A histidine marks this site, the first residue of the His-Pro-Asp motif characteristic of J domains. The target was the J domain of diphthamide biosynthesis protein 4 from Yarrowia lipolytica, and the binder was an antibody Fv. Every structure and binding outcome described here was computed, not measured.

Target sequence: NHYTILGLSEPPHVPELTSADLKTAYKQALLKNHPDKLQEREAYTGSVQITAITTAYACLSNSKLKKEYDLSL

Starting design: VH: QVQLVQSGAEVKKPGASVKVSCKASGYTFTDYYMHWVRQAPGQGLEWMGYINPNSGRTSYHQNFKDRVTMTRDTSISTAYMELSRLRSDDTAVYYCARDKDKDSFIGFMDIWGQGTTVTVSS VL: DIVMSQSPSSLSASVGDRVTITCKSSQSGILSSALAVLIAWYQQKPGKSPKLLIYWADERESGVPDRFSGSGSGTDFTLTISSLQPEDFATYYCQQSLLTATFGQGTKLEIK

In silico complex, binder last:
Amino acid sequence: NHYTILGLSEPPHVPELTSADLKTAYKQALLKNHPDKLQEREAYTGSVQITAITTAYACLSNSKLKKEYDLSL
Amino acid sequence: QVQLVQSGAEVKKPGASVKVSCKASGYTFTDYYMHWVRQAPGQGLEWMGYINPNSGRTSYHQNFKDRVTMTRDTSISTAYMELSRLRSDDTAVYYCARDKDKDSFIGFMDIWGQGTTVTVSS
Amino acid sequence: DIVMSQSPSSLSASVGDRVTITCKSSQSGILSSALAVLIAWYQQKPGKSPKLLIYWADERESGVPDRFSGSGSGTDFTLTISSLQPEDFATYYCQQSLLTATFGQGTKLEIK
Repeated sequence: NHYTILGLSEPPHVPELTSADLKTAYKQALLKNHPDKLQEREAYTGSVQITAITTAYACLSNSKLKKEYDLSL
Repeated sequence: QVQLVQSGAEVKKPGASVKVSCKASGYTFTDYYMHWVRQAPGQGLEWMGYINPNSGRTSYHQNFKDRVTMTRDTSISTAYMELSRLRSDDTAVYYCARDKDKDSFIGFMDIWGQGTTVTVSS
Repeated sequence: DIVMSQSPSSLSASVGDRVTITCKSSQSGILSSALAVLIAWYQQKPGKSPKLLIYWADERESGVPDRFSGSGSGTDFTLTISSLQPEDFATYYCQQSLLTATFGQGTKLEIK
């Protein structure tokens, strides 16, 4: 899910997730999932992982989308 | 000290090819992606693509993919950009630039070469 | 491709002025917040290579004076020079790096 993709704990175990914490998690996820950290065969899937990271951040950084997402968990 | 030193200016005729070299020193060459960016006279910056010096894997901007080849020689810490079928609007300064983040592609370019002027004229 | 549109194209200012240069991305919708983190600003003086000023939208590169700051959200980004110095007259470029790198067309900052 979006929280684990960004290396975060899922609600309700993240009582104070700030914008700054979310941004930091996003930067770290982008840095960790770079194609160089995957085998060359896996580099094809690297753009899929980056898309998952950017989608997770886009969702969790939008208060309406985050609320809807959290209710679906 | 970290630096990128590029090959000297080139004058070419239309239809020829040019190969620009970029020698890295002061850091581990294979740890950082290398970008190539050009700038036509009086114009802005145009990203051409990157090479991963460790694997040799490249990604080219669609405007150049049919004419550009980026390579490297890890034994001498040197990246190369070759542009073929040159035309007059390829006249530009060509820069190599290092990606800031070790072992990752984020696209922020912290170290730039001095630039190589390529002039294409009949 | 994501287009980065800078404004103004050129700007005249005096030493000591506060200067703001803006950059707007063509990436709308939900992904705009993801792109907004992936912004850099560069300074280029005539005959010189570009110099990185700001990365991650608001982080200052080592050795860059604190009068330079970056900010922005969504599709709109700014570079601010709080008190212009003689050495700041240059052309400035914004850059996005979501999957590819795209530069704005540049803003030339001139004396008066």

Binder residues carry HC or LC for the heavy or light chain, and unprefixed residues belong to the target. Numbering is sequential along each chain.

In the starting model, the heavy chain met the motif's loop at H34 and D36, along with the helical residues L30 and L31. The light chain lay across the helices, touching Y26 and T54 among others and forming salt bridges with K23 and K27.

## Round 1

LC S33Q, in CDR-L1, left computed binding about level. The serine had hydrogen-bonded to S61, whereas the longer glutamine only grazed Y57 and S61, suggesting that this bond contributed little. The starting design remained the current lead.

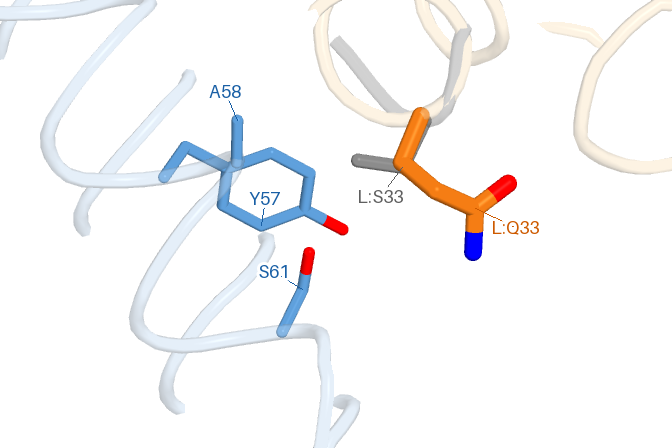
LC S33Q is shown near Y57, A58 and S61, with the old side chain gray, the new one orange and target residues blue. Throughout, dashed lines are the polar contacts of just the one model drawn; the discussion ignores those that don't recur across predictions.

## Round 2

HC Y33A, HC D103Y, HC F105S and LC V37I together ranked alongside the current lead and were not kept. None of the new heavy-chain residues held a steady contact, so the hydrogen bonds from HC Y33 to D36 and from the HC F105 backbone to H34 disappeared. LC I37 still lay against K23, Y26 and K27, but no longer Y57. New packing of HC N52 against D36 may have compensated in part.

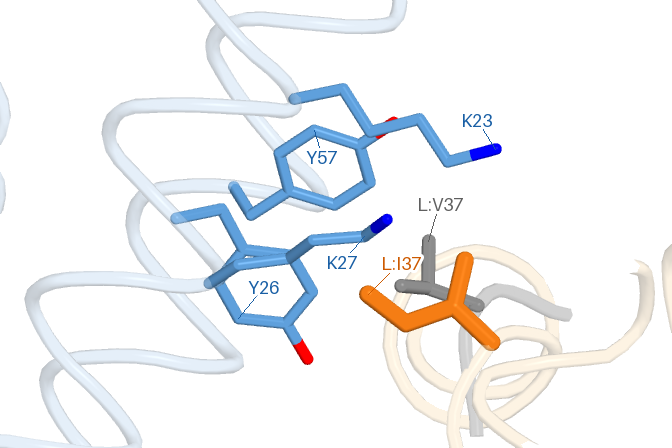
LC V37I is shown with K23, Y26, K27 and Y57.

## Round 3

With HC N52Y and LC A34Y, predicted affinity decreased sharply, and the pair was dropped. HC N52 had hydrogen-bonded to D36, while LC A34 had touched T54 and bonded to Y26 through its backbone. The variant could not be placed reliably on the target. Either tyrosine might have crowded the interface, and this round could not separate them.

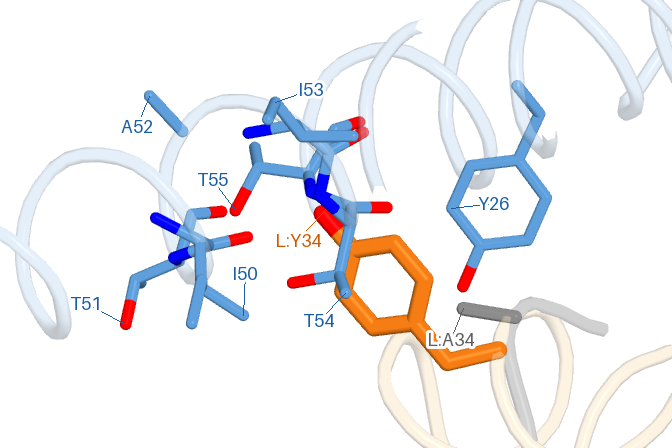
LC A34Y is laid onto the earlier design's pose, near Y26 and I50 through T55.

## Round 4

Combining HC F105D with LC S33A made no clear difference to computed binding, so the current lead stood. The aspartate, in CDR-H3, traded contact with H34 for packing against P35, and HC I106 lost L31. The hydrogen bond to S61 again looked dispensable.

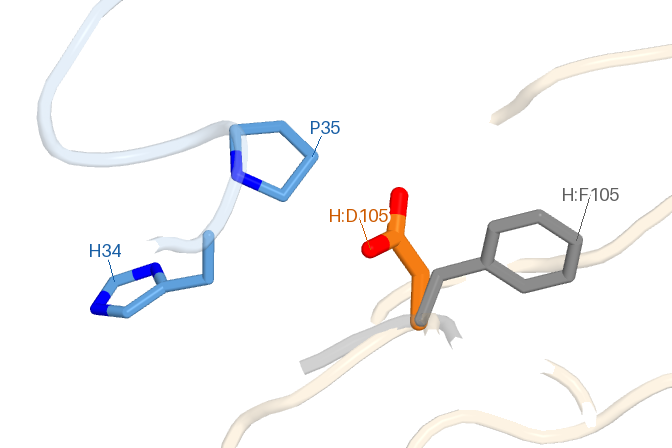
HC F105D is shown beside H34 and P35.

## Round 5

HC Y33N with HC I106P scored about even with the current lead and was set aside. The asparagine only brushed D36, and the proline gave up the isoleucine's contacts with L30 and L31. HC F105 gained packing against L30, perhaps replacing some of the lost hydrophobic cover.

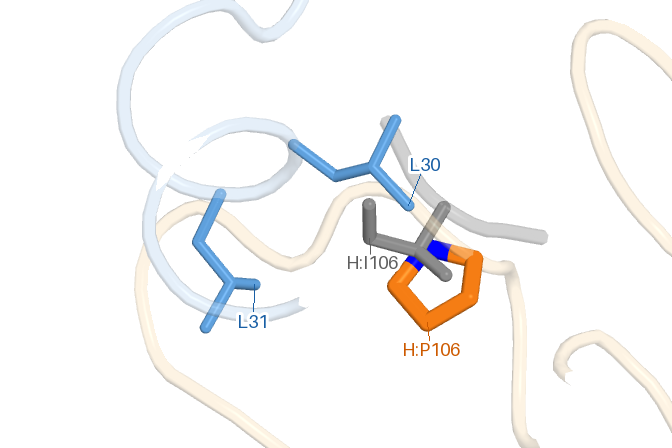
HC I106P is shown with L30 and L31.

## Round 6

HC N52Y alone ranked higher and became the current lead. This CDR-H2 position exchanged a hydrogen bond to D36 for packing against it, and HC F105 gained contact with P35. A broad ring may have fitted the loop better than a small amide. The result also pointed to LC A34Y as the likely source of the loss in round 3.

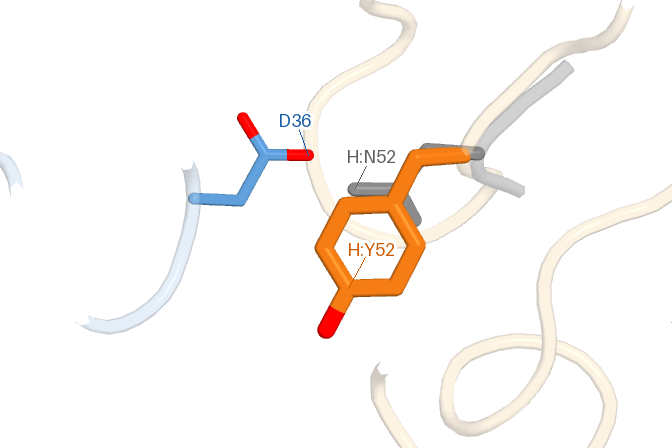
HC N52Y is shown next to D36.

## Round 7

Computed binding went up with HC D101Y and LC I30P, and both were carried forward. Each position kept its partner, HC Y101 against L31 and LC P30 against L65. Elsewhere, HC R57 gained packing against D36, and HC S104 formed a hydrogen bond to the L31 backbone. Tyrosine plausibly suited a leucine neighbor better than a charged aspartate, and proline may have steadied CDR-L1, but neither mutation was tested alone.

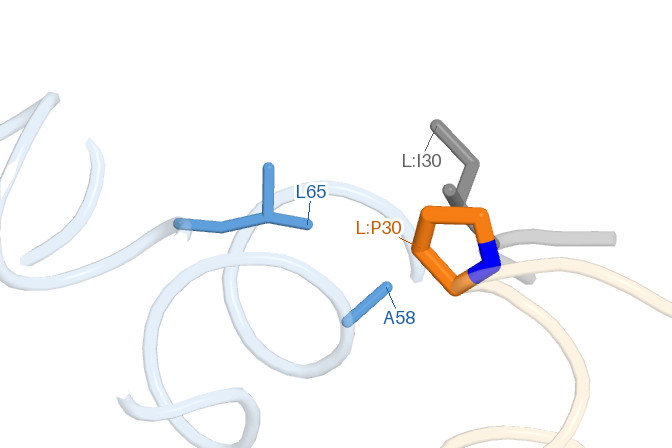
LC I30P is shown with A58 and L65.

## Round 8

The pair HC S104A and LC A34T scored below the current lead and was discarded. Lacking a hydroxyl, HC A104 lost the bond to the L31 backbone. LC T34 kept the contacts with Y26 and T54 and added Y57 and A58. The cost could have come from the missing bond or from a branched side chain in a tight space.

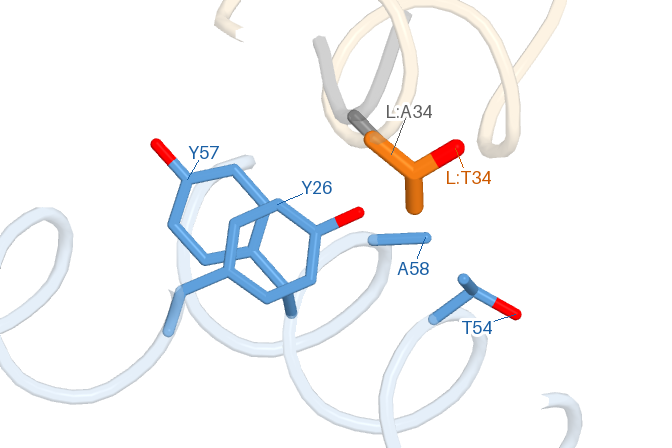
LC A34T is shown among Y26, T54, Y57 and A58.

## Round 9

HC Y33E, HC N54H, HC F105H and LC L31I left predicted affinity essentially unchanged and were not adopted. The glutamate lost the tyrosine's bonds to H34 and D36, HC H105 only skimmed P35, and HC H54 had no lasting contact. LC I31 rested against T54 as the leucine had. As before, the aromatic rings of HC Y33 and HC F105 seemed replaceable.

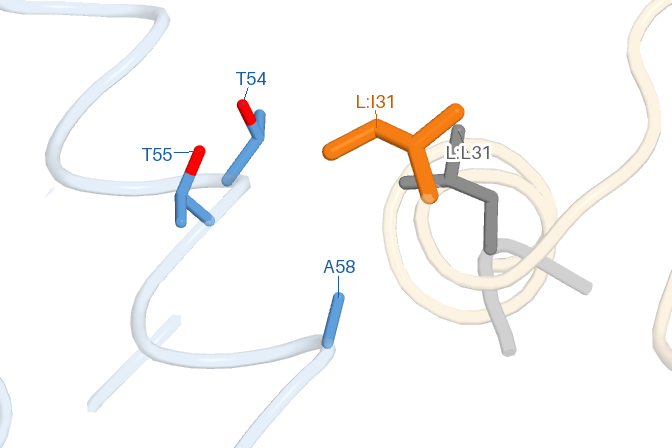
LC L31I is shown near T54, T55 and A58.

## Round 10

The single mutation LC V37Y ranked lower, so the valine stayed. It had nestled among K23, Y26, K27 and Y57, whereas the tyrosine lost K27 and added a hydrogen bond to Y57. HC Y50 also gained a bond to D36. The compact valine's fit apparently mattered more than these additions.

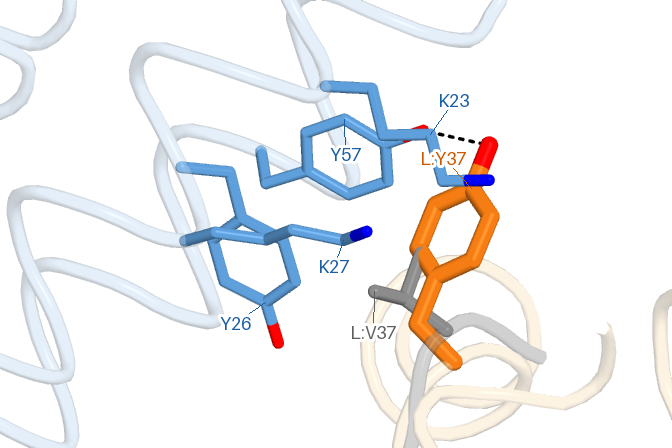
LC V37Y is shown with K23, Y26, K27 and Y57.

## Round 11

After HC Y101F and LC A34I, computed binding went down steeply, and neither was kept. No dependable model of the complex emerged for comparing contacts. The first mutation removed only a hydroxyl from the ring beside L31, while the second added bulk by Y26 and T54. Given rounds 3 and 8, crowding by LC I34 was the likelier cause.

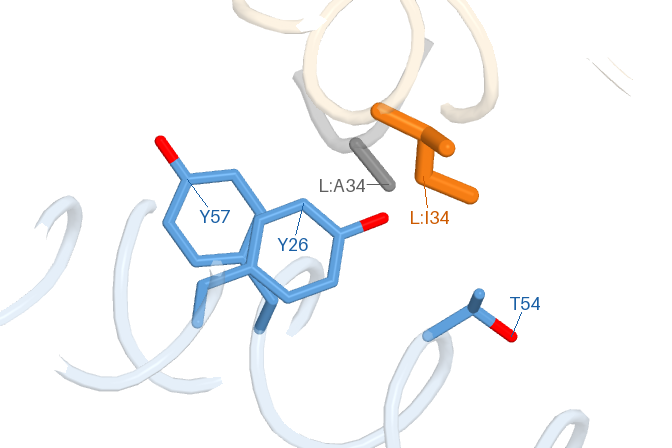
LC A34I is shown with Y26, T54 and Y57.

## Round 12

HC Y101I and HC D103Y, both in CDR-H3, decreased predicted affinity, leaving the current lead in place. The new residues still touched L31 and K37, respectively. However, HC S104 lost its bond to the L31 backbone, and HC I106 lost L30 and L31. The pair may have shifted the CDR at its neighbors' expense.

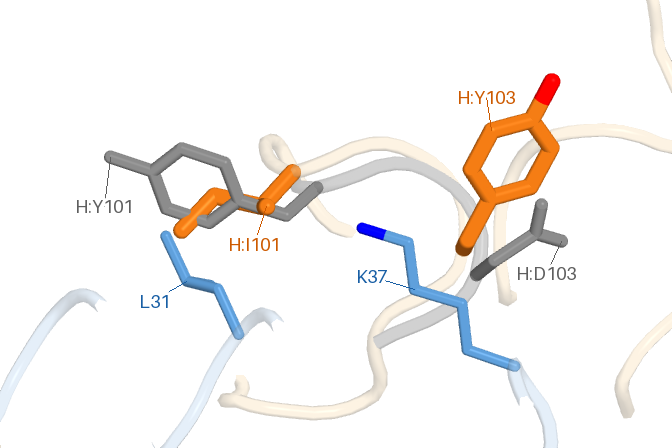
HC D103Y and HC Y101I are shown with L31 and K37.

## Round 13

A variant with HC R57N, LC L31I, LC L98Y and LC L99T ranked about the same and was not retained. In CDR-L3, LC Y98 reached I50 and T51 and hydrogen-bonded to T54, while LC T99 largely withdrew from I50. HC N57 replaced a salt bridge to D36 with a hydrogen bond, and LC I31 stayed against T54. Gains and losses may have canceled.

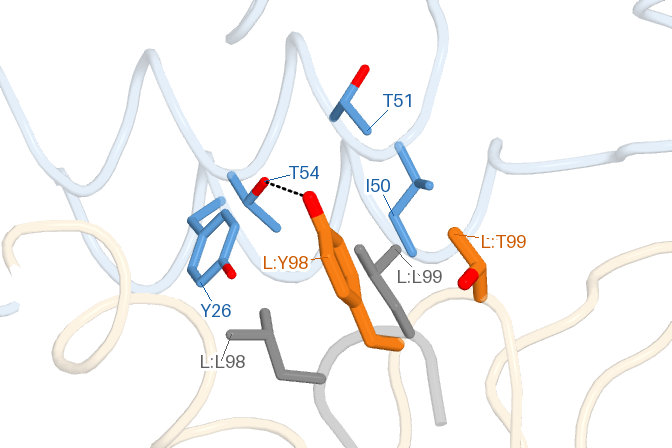
LC L98Y and LC L99T are shown near Y26, I50, T51 and T54.

## Round 14

HC Y101R together with LC W56I scored far below the current lead and was rejected. The binder's position on the target became uncertain. The CDR-L2 tryptophan had spanned K27, L30 and L31, a surface that isoleucine probably could not cover, while arginine would have brought a charge next to L31. Either could have been responsible.

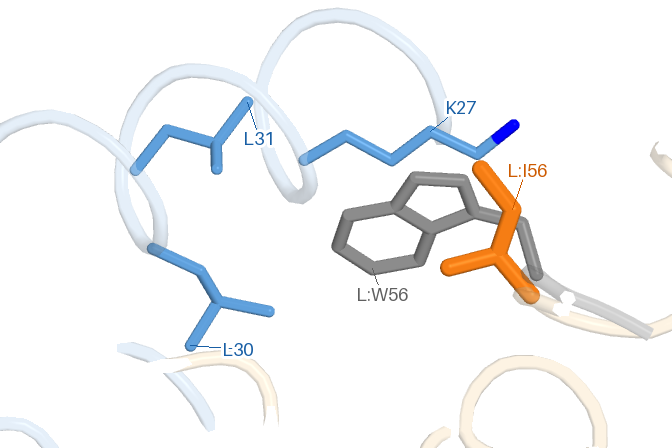
LC W56I is laid onto the earlier design's pose, beside K27, L30 and L31.

## Round 15

With HC D103Y, HC F105P, LC A57G and LC L99T, predicted affinity increased, and all four entered the current lead. HC Y103 lay against H34, whereas the aspartate had touched K37. HC P105 packed against P35, giving up the backbone bond to H34. Neither new light-chain residue held a steady contact, but HC S104 gained a bond to the N33 backbone and LC A34 packed against Y26. Since HC D103Y had appeared without a gain in rounds 2 and 12, any benefit probably depended on context, perhaps a CDR-H3 reshaped by proline.

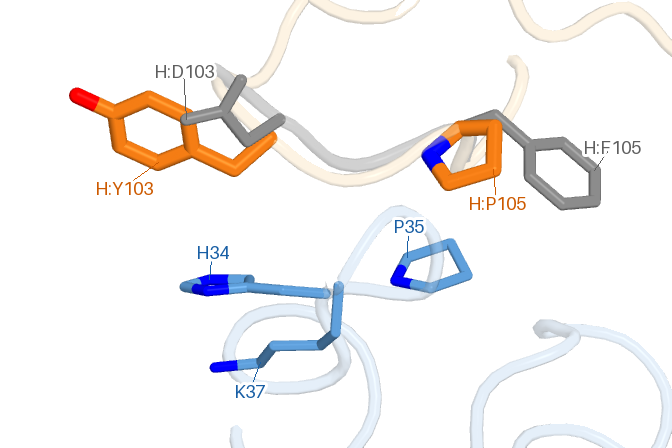
HC D103Y and HC F105P are shown with H34, P35 and K37.

## The resulting design

The round 15 design was the best overall and ranked far higher than the start, though its interface was predicted with only moderate confidence. It carried HC N52Y, HC D101Y, HC D103Y, HC F105P, LC I30P, LC A57G and LC L99T.

Final design: VH: QVQLVQSGAEVKKPGASVKVSCKASGYTFTDYYMHWVRQAPGQGLEWMGYIYPNSGRTSYHQNFKDRVTMTRDTSISTAYMELSRLRSDDTAVYYCARDKYKYSPIGFMDIWGQGTTVTVSS VL: DIVMSQSPSSLSASVGDRVTITCKSSQSGPLSSALAVLIAWYQQKPGKSPKLLIYWGDERESGVPDRFSGSGSGTDFTLTISSLQPEDFATYYCQQSLTTATFGQGTKLEIK

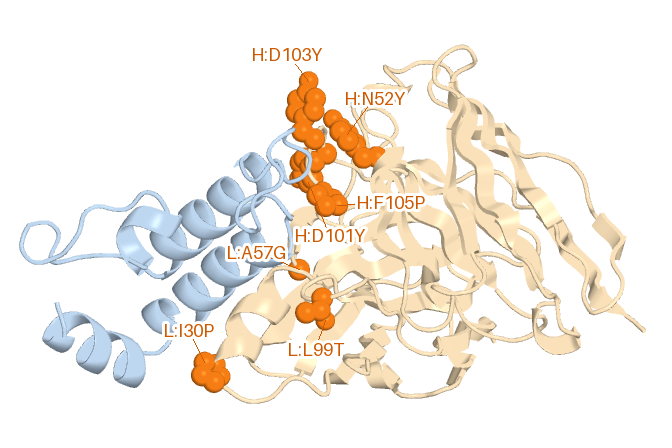
The final complex is shown with the target pale blue, the binder pale orange and side chains that differ from the start as orange spheres.

## What this target wants

Around the target's loop and the adjoining L31, the predictions favored rings that pack: HC Y52 against D36, HC Y101 against L31, HC Y103 against H34 and HC P105 against P35. Only HC Y52 was shown to help on its own. The best model also used the small, polar HC S104 to bond to the target backbone and the positive HC R57 to pair with D36.

On the helices, the predictions favored a small LC A34 by Y26 and T54, a compact LC V37, and a broad aromatic LC W56 over K27, L30 and L31. The acidic LC D58 and LC E59 paired with K23 and K27 but were never varied. HC Y33 and LC S33 tolerated replacement despite their hydrogen bonds.

The predictions argued most against added bulk at LC A34, where every variant with a larger residue ranked lower, although each carried a second mutation. They also disfavored tyrosine in place of LC V37, and combinations that shrank LC W56 or broke the bond between HC S104 and the L31 backbone.